# Side-chain chemistry at an antibody interface with ClpS

A surface that places nonpolar side chains beside carboxylates and exposed backbone poses a chemical problem: a binder must cover the former while repaying the latter for the water they lose. The site considered here, on the bacterial ATP-dependent Clp protease adapter protein ClpS, is such a surface, with hydrophobic helical residues next to an acidic loop. The binder is an antibody Fv. All structures and binding effects described here come from computation rather than measurement.

Target sequence: MSGWYLEDVVEQKTAESQALPQLKEPRKYKVILLNDDYTPMEFVVEVLKRFFRLNEEVAVQIMLQVHYQGRGVCGVFTRDIAETKVVLVNDYARSNEHPLLCRMEPE

Starting design: VH: QVQLVQSGAEVKKPGASVKVSCKASGYTFKYQFMNWMRQAPGQGLEWMGWIFPANGETTYADKFQGRVTFTLDTSISTAYMELSRLRSDDTAVYYCAREFPGIRDTGLDYWGQGTLVTVSS VL: DVVMTQSPLSLPVTLGQPASISCRSSQSFLGSNNKNSLHWYLQKPGQSPQLLIYLVSKRFSGVPDRFSGSGSGTDFTLKISRVEAEDVGVYYCMQSVQFPHTFGQGTKLEIK

Backbone model:
């Protein structure tokens, strides 16, 4: 029961650290935009700047990825953040009467 | 409301260059592709390429690569097409046209009035 | 380059009768990200081309519903259900599926 002298505390912290090193970085998710026939390019740039805090040059680059390749990666986030971004973007698009679709997928 | 107004007709000699302007109004110039086409007398339409005003990125049809340059003056919402080393078979009406505003390639919804370029010795 | 072949090249039509114009591509667009990027333009005498149909079948704003488009893969069709005098001109199909973008040769529609 002498679990409170310095070596026991260090081993306990070390054991917890060993269990925690088995804990990989939280799984990350790509948040993506998908191409469609109707959403204006200007609106896509606005979404990227507003919800992903991207500058103009990067936002245009990603919008053109969506245009040329059918999809563009907006960012990589932990699950909770990615889910929040997806909901916010889709809600914003629908409230502006655009069919723009945002999804997430494992990195 | 959307309008594309091109510069006037030009007569050039072989070996010269021509620069055609296309002034846009009534829409956000920055976020829509500007296309260039030409039409030789009595013939069909030929796509020359496009430019994206927000970043200046260009794509040229291979036939014109090395002879054509697209440029912009975004402060006056104007696109330019310059064709160099002119030949008599470059005689044509040259058009600018904007891409319809969707993020997919959706067609050319507004066209300039055309600019006749005549190349003769 | 994708070659777009229109037929017929000359189309005389009686007022009020239907007309049909075919556009065939040298390559199938199936499997492409932008497989529906096939558009139709009308160039009336002395005018710039104007957009009629975009993305195979969608009418541009202000285009009468007597114009319709259809097709997929290599075969595309523009139909006019009842030709009117204002429909005279040259019709072009255009693909923007791959570079360079290309037009068909044109179909001249005339009233008999």

Numbering is sequential along each chain. Binder residues are marked VH or VL, and unmarked residues belong to ClpS. Initially, VH Tyr31, VH Phe33, VH Trp50 and VH Phe52 lie against the target helices, while CDR-H3 meets the segment from Asn35 to Met41.

1. For VH phenylalanine 52 to isoleucine with VH aspartate 105 to leucine, the predicted change in binding is a decrease. The ring of VH Phe52 rests against Met41, Val60, Met63 and Leu64, whereas isoleucine only grazes Leu64 and Tyr68. VH Leu105 cannot reproduce the aspartate's hydrogen bond to His67. Either loss could be responsible, and the starting design is retained.

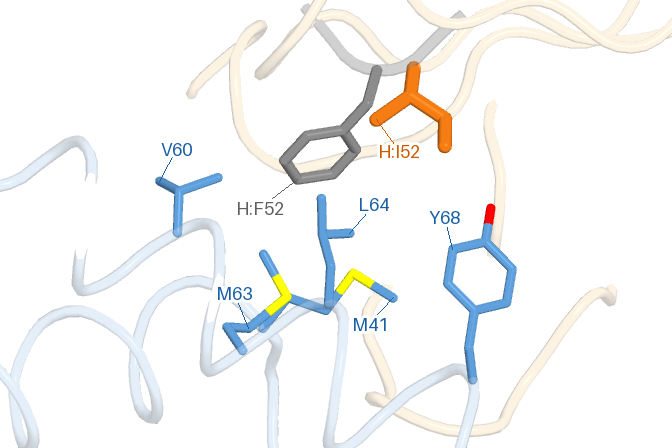
VH phenylalanine 52 to isoleucine, with the old side chain gray, the new one orange, and target residues Met41, Val60, Met63, Leu64 and Tyr68 blue. Dashes in these pictures mark polar contacts in a single prediction; the text counts only contacts that most of the models share.

2. Computed against the starting design, VH glycine 102 to leucine is positive for binding. Glycine merely skirts the stretch from Asp37 to Met41, while leucine packs against Tyr38, and VH Ile103 gains contact with Thr39. Covering the aromatic ring plausibly outweighs the loss of the VH Thr28 contacts with Glu42 and the VL Lys58 salt bridge to Asp37. The substitution is carried forward.

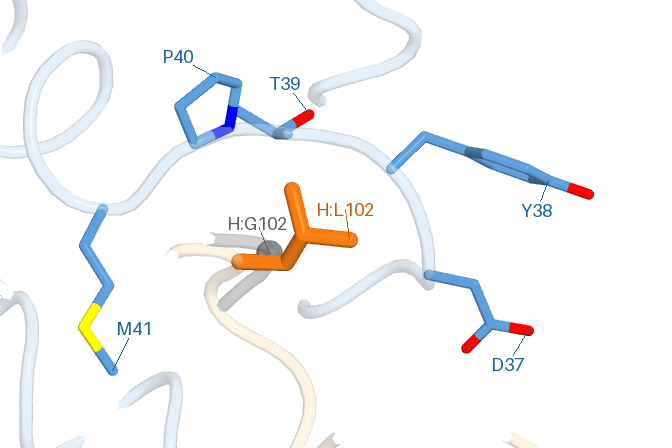
VH glycine 102 to leucine, beside Asp37, Tyr38, Thr39, Pro40 and Met41.

3. Due to VH arginine 104 to glycine, the modelled interaction is undermined. Arginine lies along Asn35 and Asp36 and forms a salt bridge with Asp37; glycine offers a main-chain hydrogen bond to Asp36 instead. VH Asp105 also stops packing against His67. In this sequence context the exchange appears unfavorable, and it is not kept.

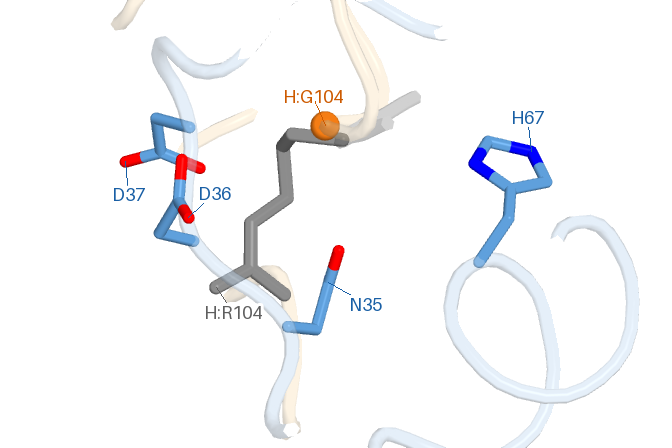
VH arginine 104 to glycine, with Asn35, Asp36, Asp37 and His67.

4. The interaction between ClpS and the variant combining VH tyrosine 31 to phenylalanine with VH phenylalanine 52 to glycine is predicted to suffer greatly. The variant cannot be placed reliably on the target, so its contacts are unknown. Chemically, it lacks both the hydroxyl that bonds to Glu56 and the ring that covers the patch around Val60. Their separate costs are unresolved, and both substitutions are discarded.

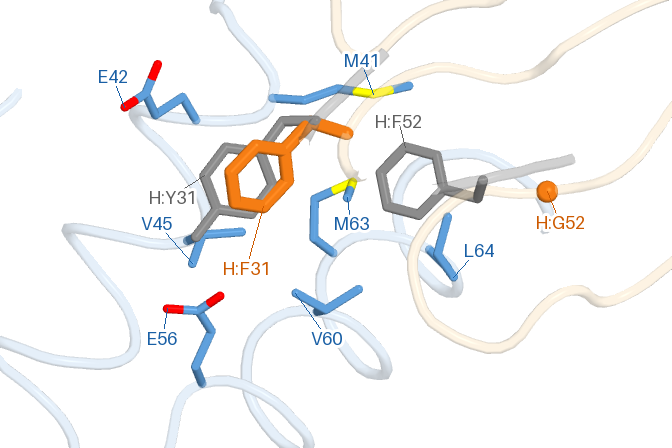
VH tyrosine 31 to phenylalanine and VH phenylalanine 52 to glycine, with Met41, Glu42, Val45, Glu56, Val60, Met63 and Leu64.

5. Benchmarked against the best design so far, the VL asparagine 33 to arginine variant ranks lower for predicted binding. Asparagine sits at the fringe of Asn35 and the stretch from Val66 to Gly70. Arginine reaches Gln69, packing against it and bonding to its backbone. These added contacts do not explain the decline, and asparagine stays.

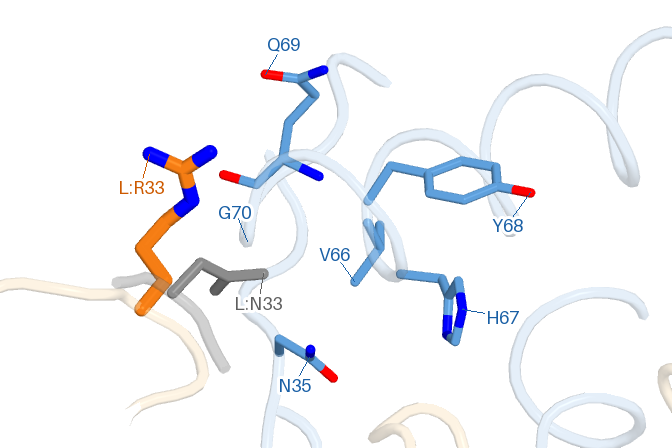
VL asparagine 33 to arginine, near Asn35 and Val66 through Gly70.

6. For VH aspartate 105 to asparagine, the predicted change in binding is essentially none. The amide preserves the hydrogen bond to His67, though not the packing, and VL Asn33 gains a bond to the His67 backbone. A negative charge therefore seems dispensable here. The substitution is not adopted.

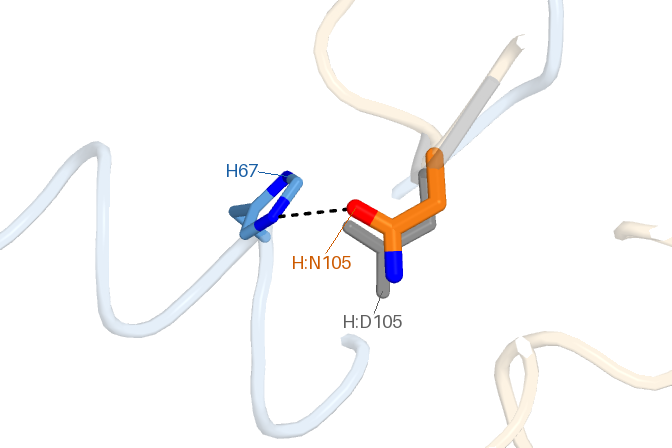
VH aspartate 105 to asparagine, beside His67.

7. Computed against the best design so far, VH threonine 106 to aspartate is strongly negative for binding. Threonine has no persistent target contact, and aspartate only brushes Asp37. VL Lys58 regains its salt bridge to Asp37 but stops packing against Tyr38. Repulsion between the new carboxylate and the acidic loop is a plausible cause, and threonine is retained.

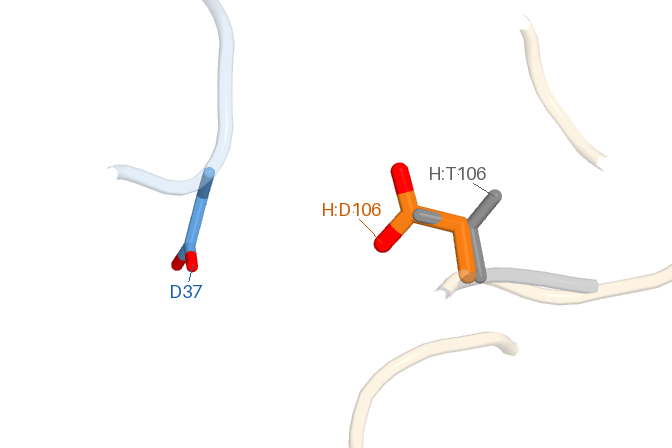
VH threonine 106 to aspartate, near Asp37.

8. Due to VH arginine 104 to glycine together with VH aspartate 105 to asparagine, the modelled interaction is reinforced. The arginine's salt bridge to Asp37 gives way to hydrogen bonds from the glycine backbone to Asn35 and His67, while VH Asn105 keeps little of the aspartate's hold on His67. VH Ile103 trades its backbone bond to His67 for one to Asp37, and VH Leu102 gains contact with Thr39. Alone, the first substitution is unfavorable and the second neutral, so the benefit belongs to the pair. Removing both charges may let the loop settle without leaving an unbalanced carboxylate near the target's acids. Both are carried forward.

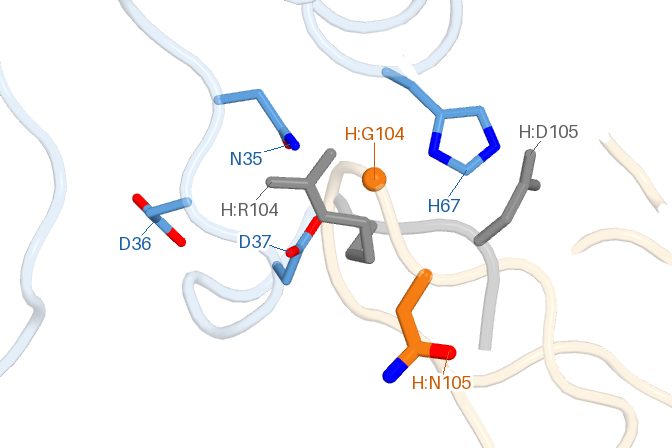
VH arginine 104 to glycine and VH aspartate 105 to asparagine, with Asn35, Asp36, Asp37 and His67.

9. The interaction between ClpS and the VH isoleucine 103 to threonine variant is expected to suffer severely. Isoleucine reaches past the acidic loop to Met41, Val44 and Met63. The smaller threonine adds hydrogen bonds to Asn35 and the loop backbone but loses Val44 and Met63. With VH Leu102 alongside, those bonds apparently fail to repay the lost nonpolar contact, and isoleucine stays.

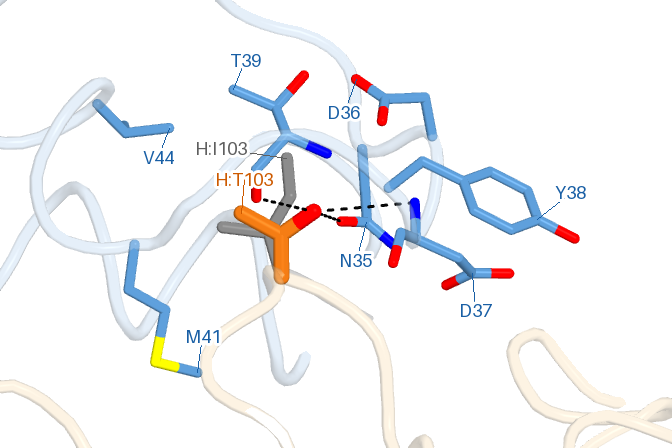
VH isoleucine 103 to threonine, among Asn35 through Thr39, Met41 and Val44.

10. Benchmarked against the best design so far, the VH proline 101 to leucine variant ranks far lower for predicted binding. The main-chain hydrogen bond to Met41 disappears, leaving only glancing contact. VH Leu102 also loses Pro40, and VH Ile103 loses Met63 and its bond to Asp37. Proline's restricted backbone probably organizes this whole segment, and it is retained.

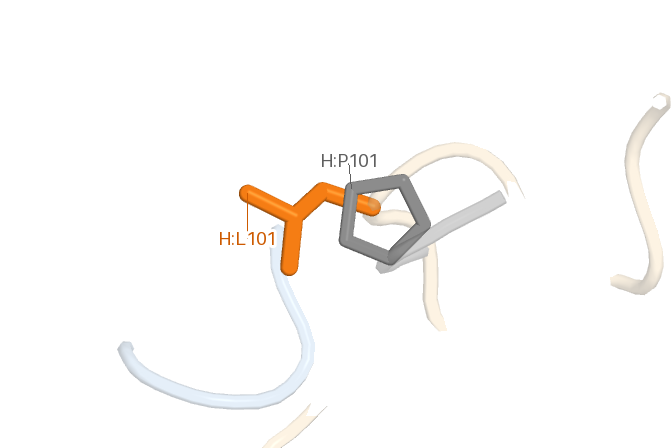
VH proline 101 to leucine, with no target residue near enough to be drawn.

11. For VH alanine 54 to tyrosine with VH isoleucine 103 to leucine, the predicted change in binding is a large decrease. Tyrosine extends the alanine's contact with Val60 to Glu56 and Glu57. Leucine exchanges Asp36, Met41 and Met63 for Val66 and His67, while VH Phe33 and VH Phe52 both lose Met41. Poorer coverage of the methionines may matter, although this variant alone cannot apportion the cost. Neither substitution is kept.

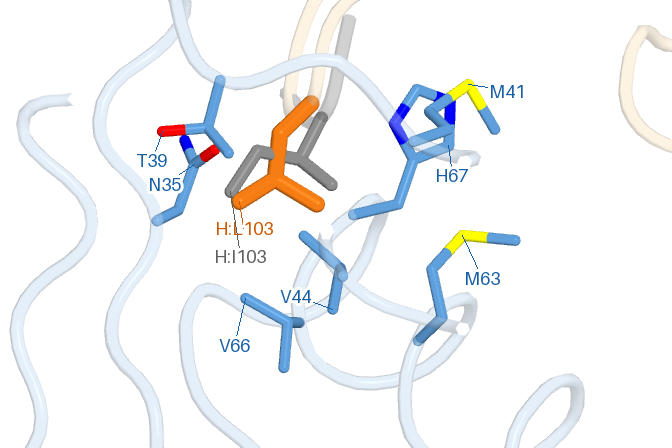
VH isoleucine 103 to leucine, with Asn35, Thr39, Met41, Val44, Met63, Val66 and His67.

12. Computed against the best design so far, VH isoleucine 103 to leucine on its own is strongly negative for binding. The main-chain bonds to Asp37 and Thr39 persist, but packing again moves from Asp36 and Met41 to Val66 and His67. Because these residues are isomers, the position of the branch seems to matter beyond hydrophobicity. This substitution could suffice to explain the preceding result, and it is rejected.

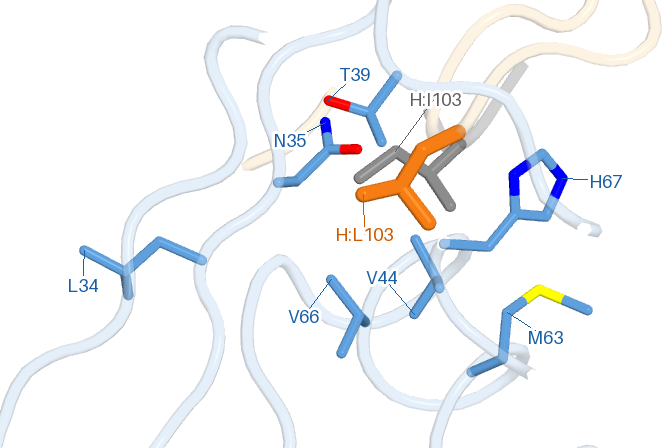
VH isoleucine 103 to leucine, with Leu34, Asn35, Thr39, Val44, Met63, Val66 and His67.

13. With VH leucine 102 to glycine and VH isoleucine 103 to threonine, the modelled interaction is essentially undisturbed. Glycine gives up packing against Tyr38, Thr39 and Pro40, while threonine again loses Val44 and Met63 and bonds to Asn35 and the Asp37 backbone. Threonine is thus costly beside leucine but tolerated beside glycine. Its contacts are similar in both settings and do not explain the difference; a flexible neighbor may permit better hydrogen-bond geometry. The best design so far is unchanged.

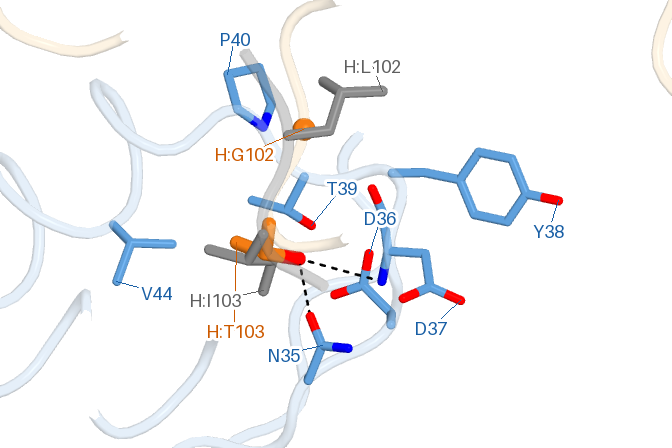
VH leucine 102 to glycine and VH isoleucine 103 to threonine, with Asn35 through Pro40 and Val44.

14. The interaction between ClpS and the VL asparagine 33 to tyrosine variant is predicted to be largely unaffected. Asparagine by now rests on Gln69 and bonds to its backbone. Tyrosine spreads over Tyr68, Gln69 and Gly70 and bonds to the backbone of His67 and Tyr68. The broader contact brings no evident advantage and is not adopted.

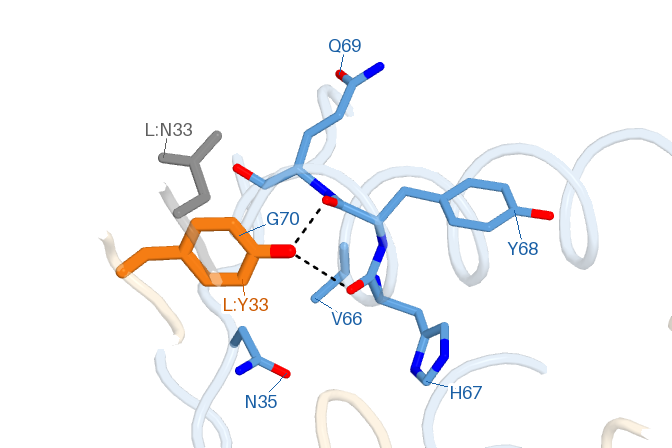
VL asparagine 33 to tyrosine, near Asn35 and Val66 through Gly70.

15. Benchmarked against the best design so far, the variant combining VH leucine 102 to aspartate with VH glycine 104 to phenylalanine ranks far lower for predicted binding. Aspartate keeps Tyr38 but leaves Thr39 and Pro40 for the like-charged Asp37. Phenylalanine replaces the backbone bonds to Asn35 and His67 with packing, and VH Ile103 loses its bond to Asp37. Repulsion and crowding may both contribute, and the pair is discarded.

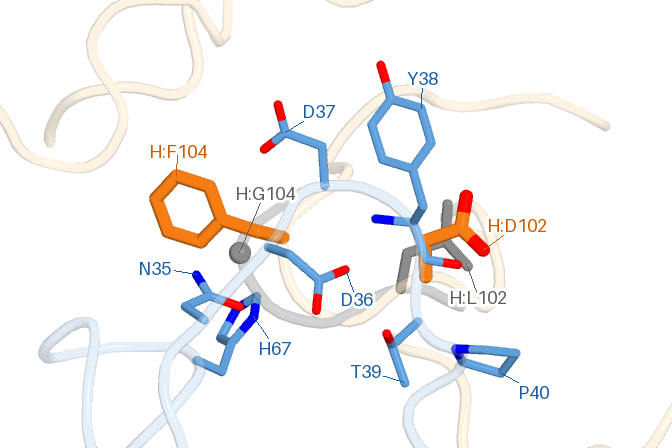
VH leucine 102 to aspartate and VH glycine 104 to phenylalanine, with Asn35 through Pro40 and His67.

The best design overall is variant 8, carrying VH glycine 102 to leucine, VH arginine 104 to glycine and VH aspartate 105 to asparagine. It is predicted to bind far better than the starting design, and its interface is modelled with confidence.

Final design: VH: QVQLVQSGAEVKKPGASVKVSCKASGYTFKYQFMNWMRQAPGQGLEWMGWIFPANGETTYADKFQGRVTFTLDTSISTAYMELSRLRSDDTAVYYCAREFPLIGNTGLDYWGQGTLVTVSS VL: DVVMTQSPLSLPVTLGQPASISCRSSQSFLGSNNKNSLHWYLQKPGQSPQLLIYLVSKRFSGVPDRFSGSGSGTDFTLKISRVEAEDVGVYYCMQSVQFPHTFGQGTKLEIK

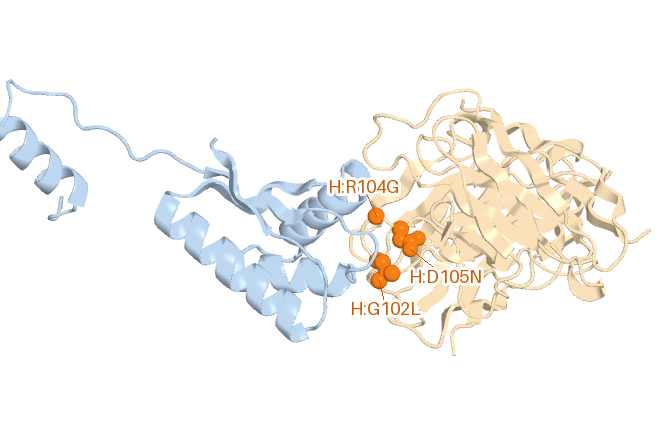
The final complex, with ClpS pale blue, the binder pale orange, and side chains that differ from the start as orange spheres.

The predictions favor a closely fitted, uncharged CDR-H3 tip against the acidic loop. VH Pro101 supplies a constrained backbone at Met41, VH Leu102 a nonpolar cover for Tyr38, and VH Ile103 a β-branched side chain reaching Met41, Val44 and Met63. The small VH Gly104 helps when paired with neutral VH Asn105. On the helices, the favored design retains its aromatics, notably VH Tyr31 at Glu56 and VH Phe52 over the hydrophobic patch, although neither is tested alone.

The predictions disfavor new carboxylates near Asp37, leucine at VH 101 or VH 103, threonine at VH 103 beside VH Leu102, and arginine at VL 33. Above all, they favor choosing adjacent CDR-H3 residues together, since the value of a side chain here can depend on its neighbor.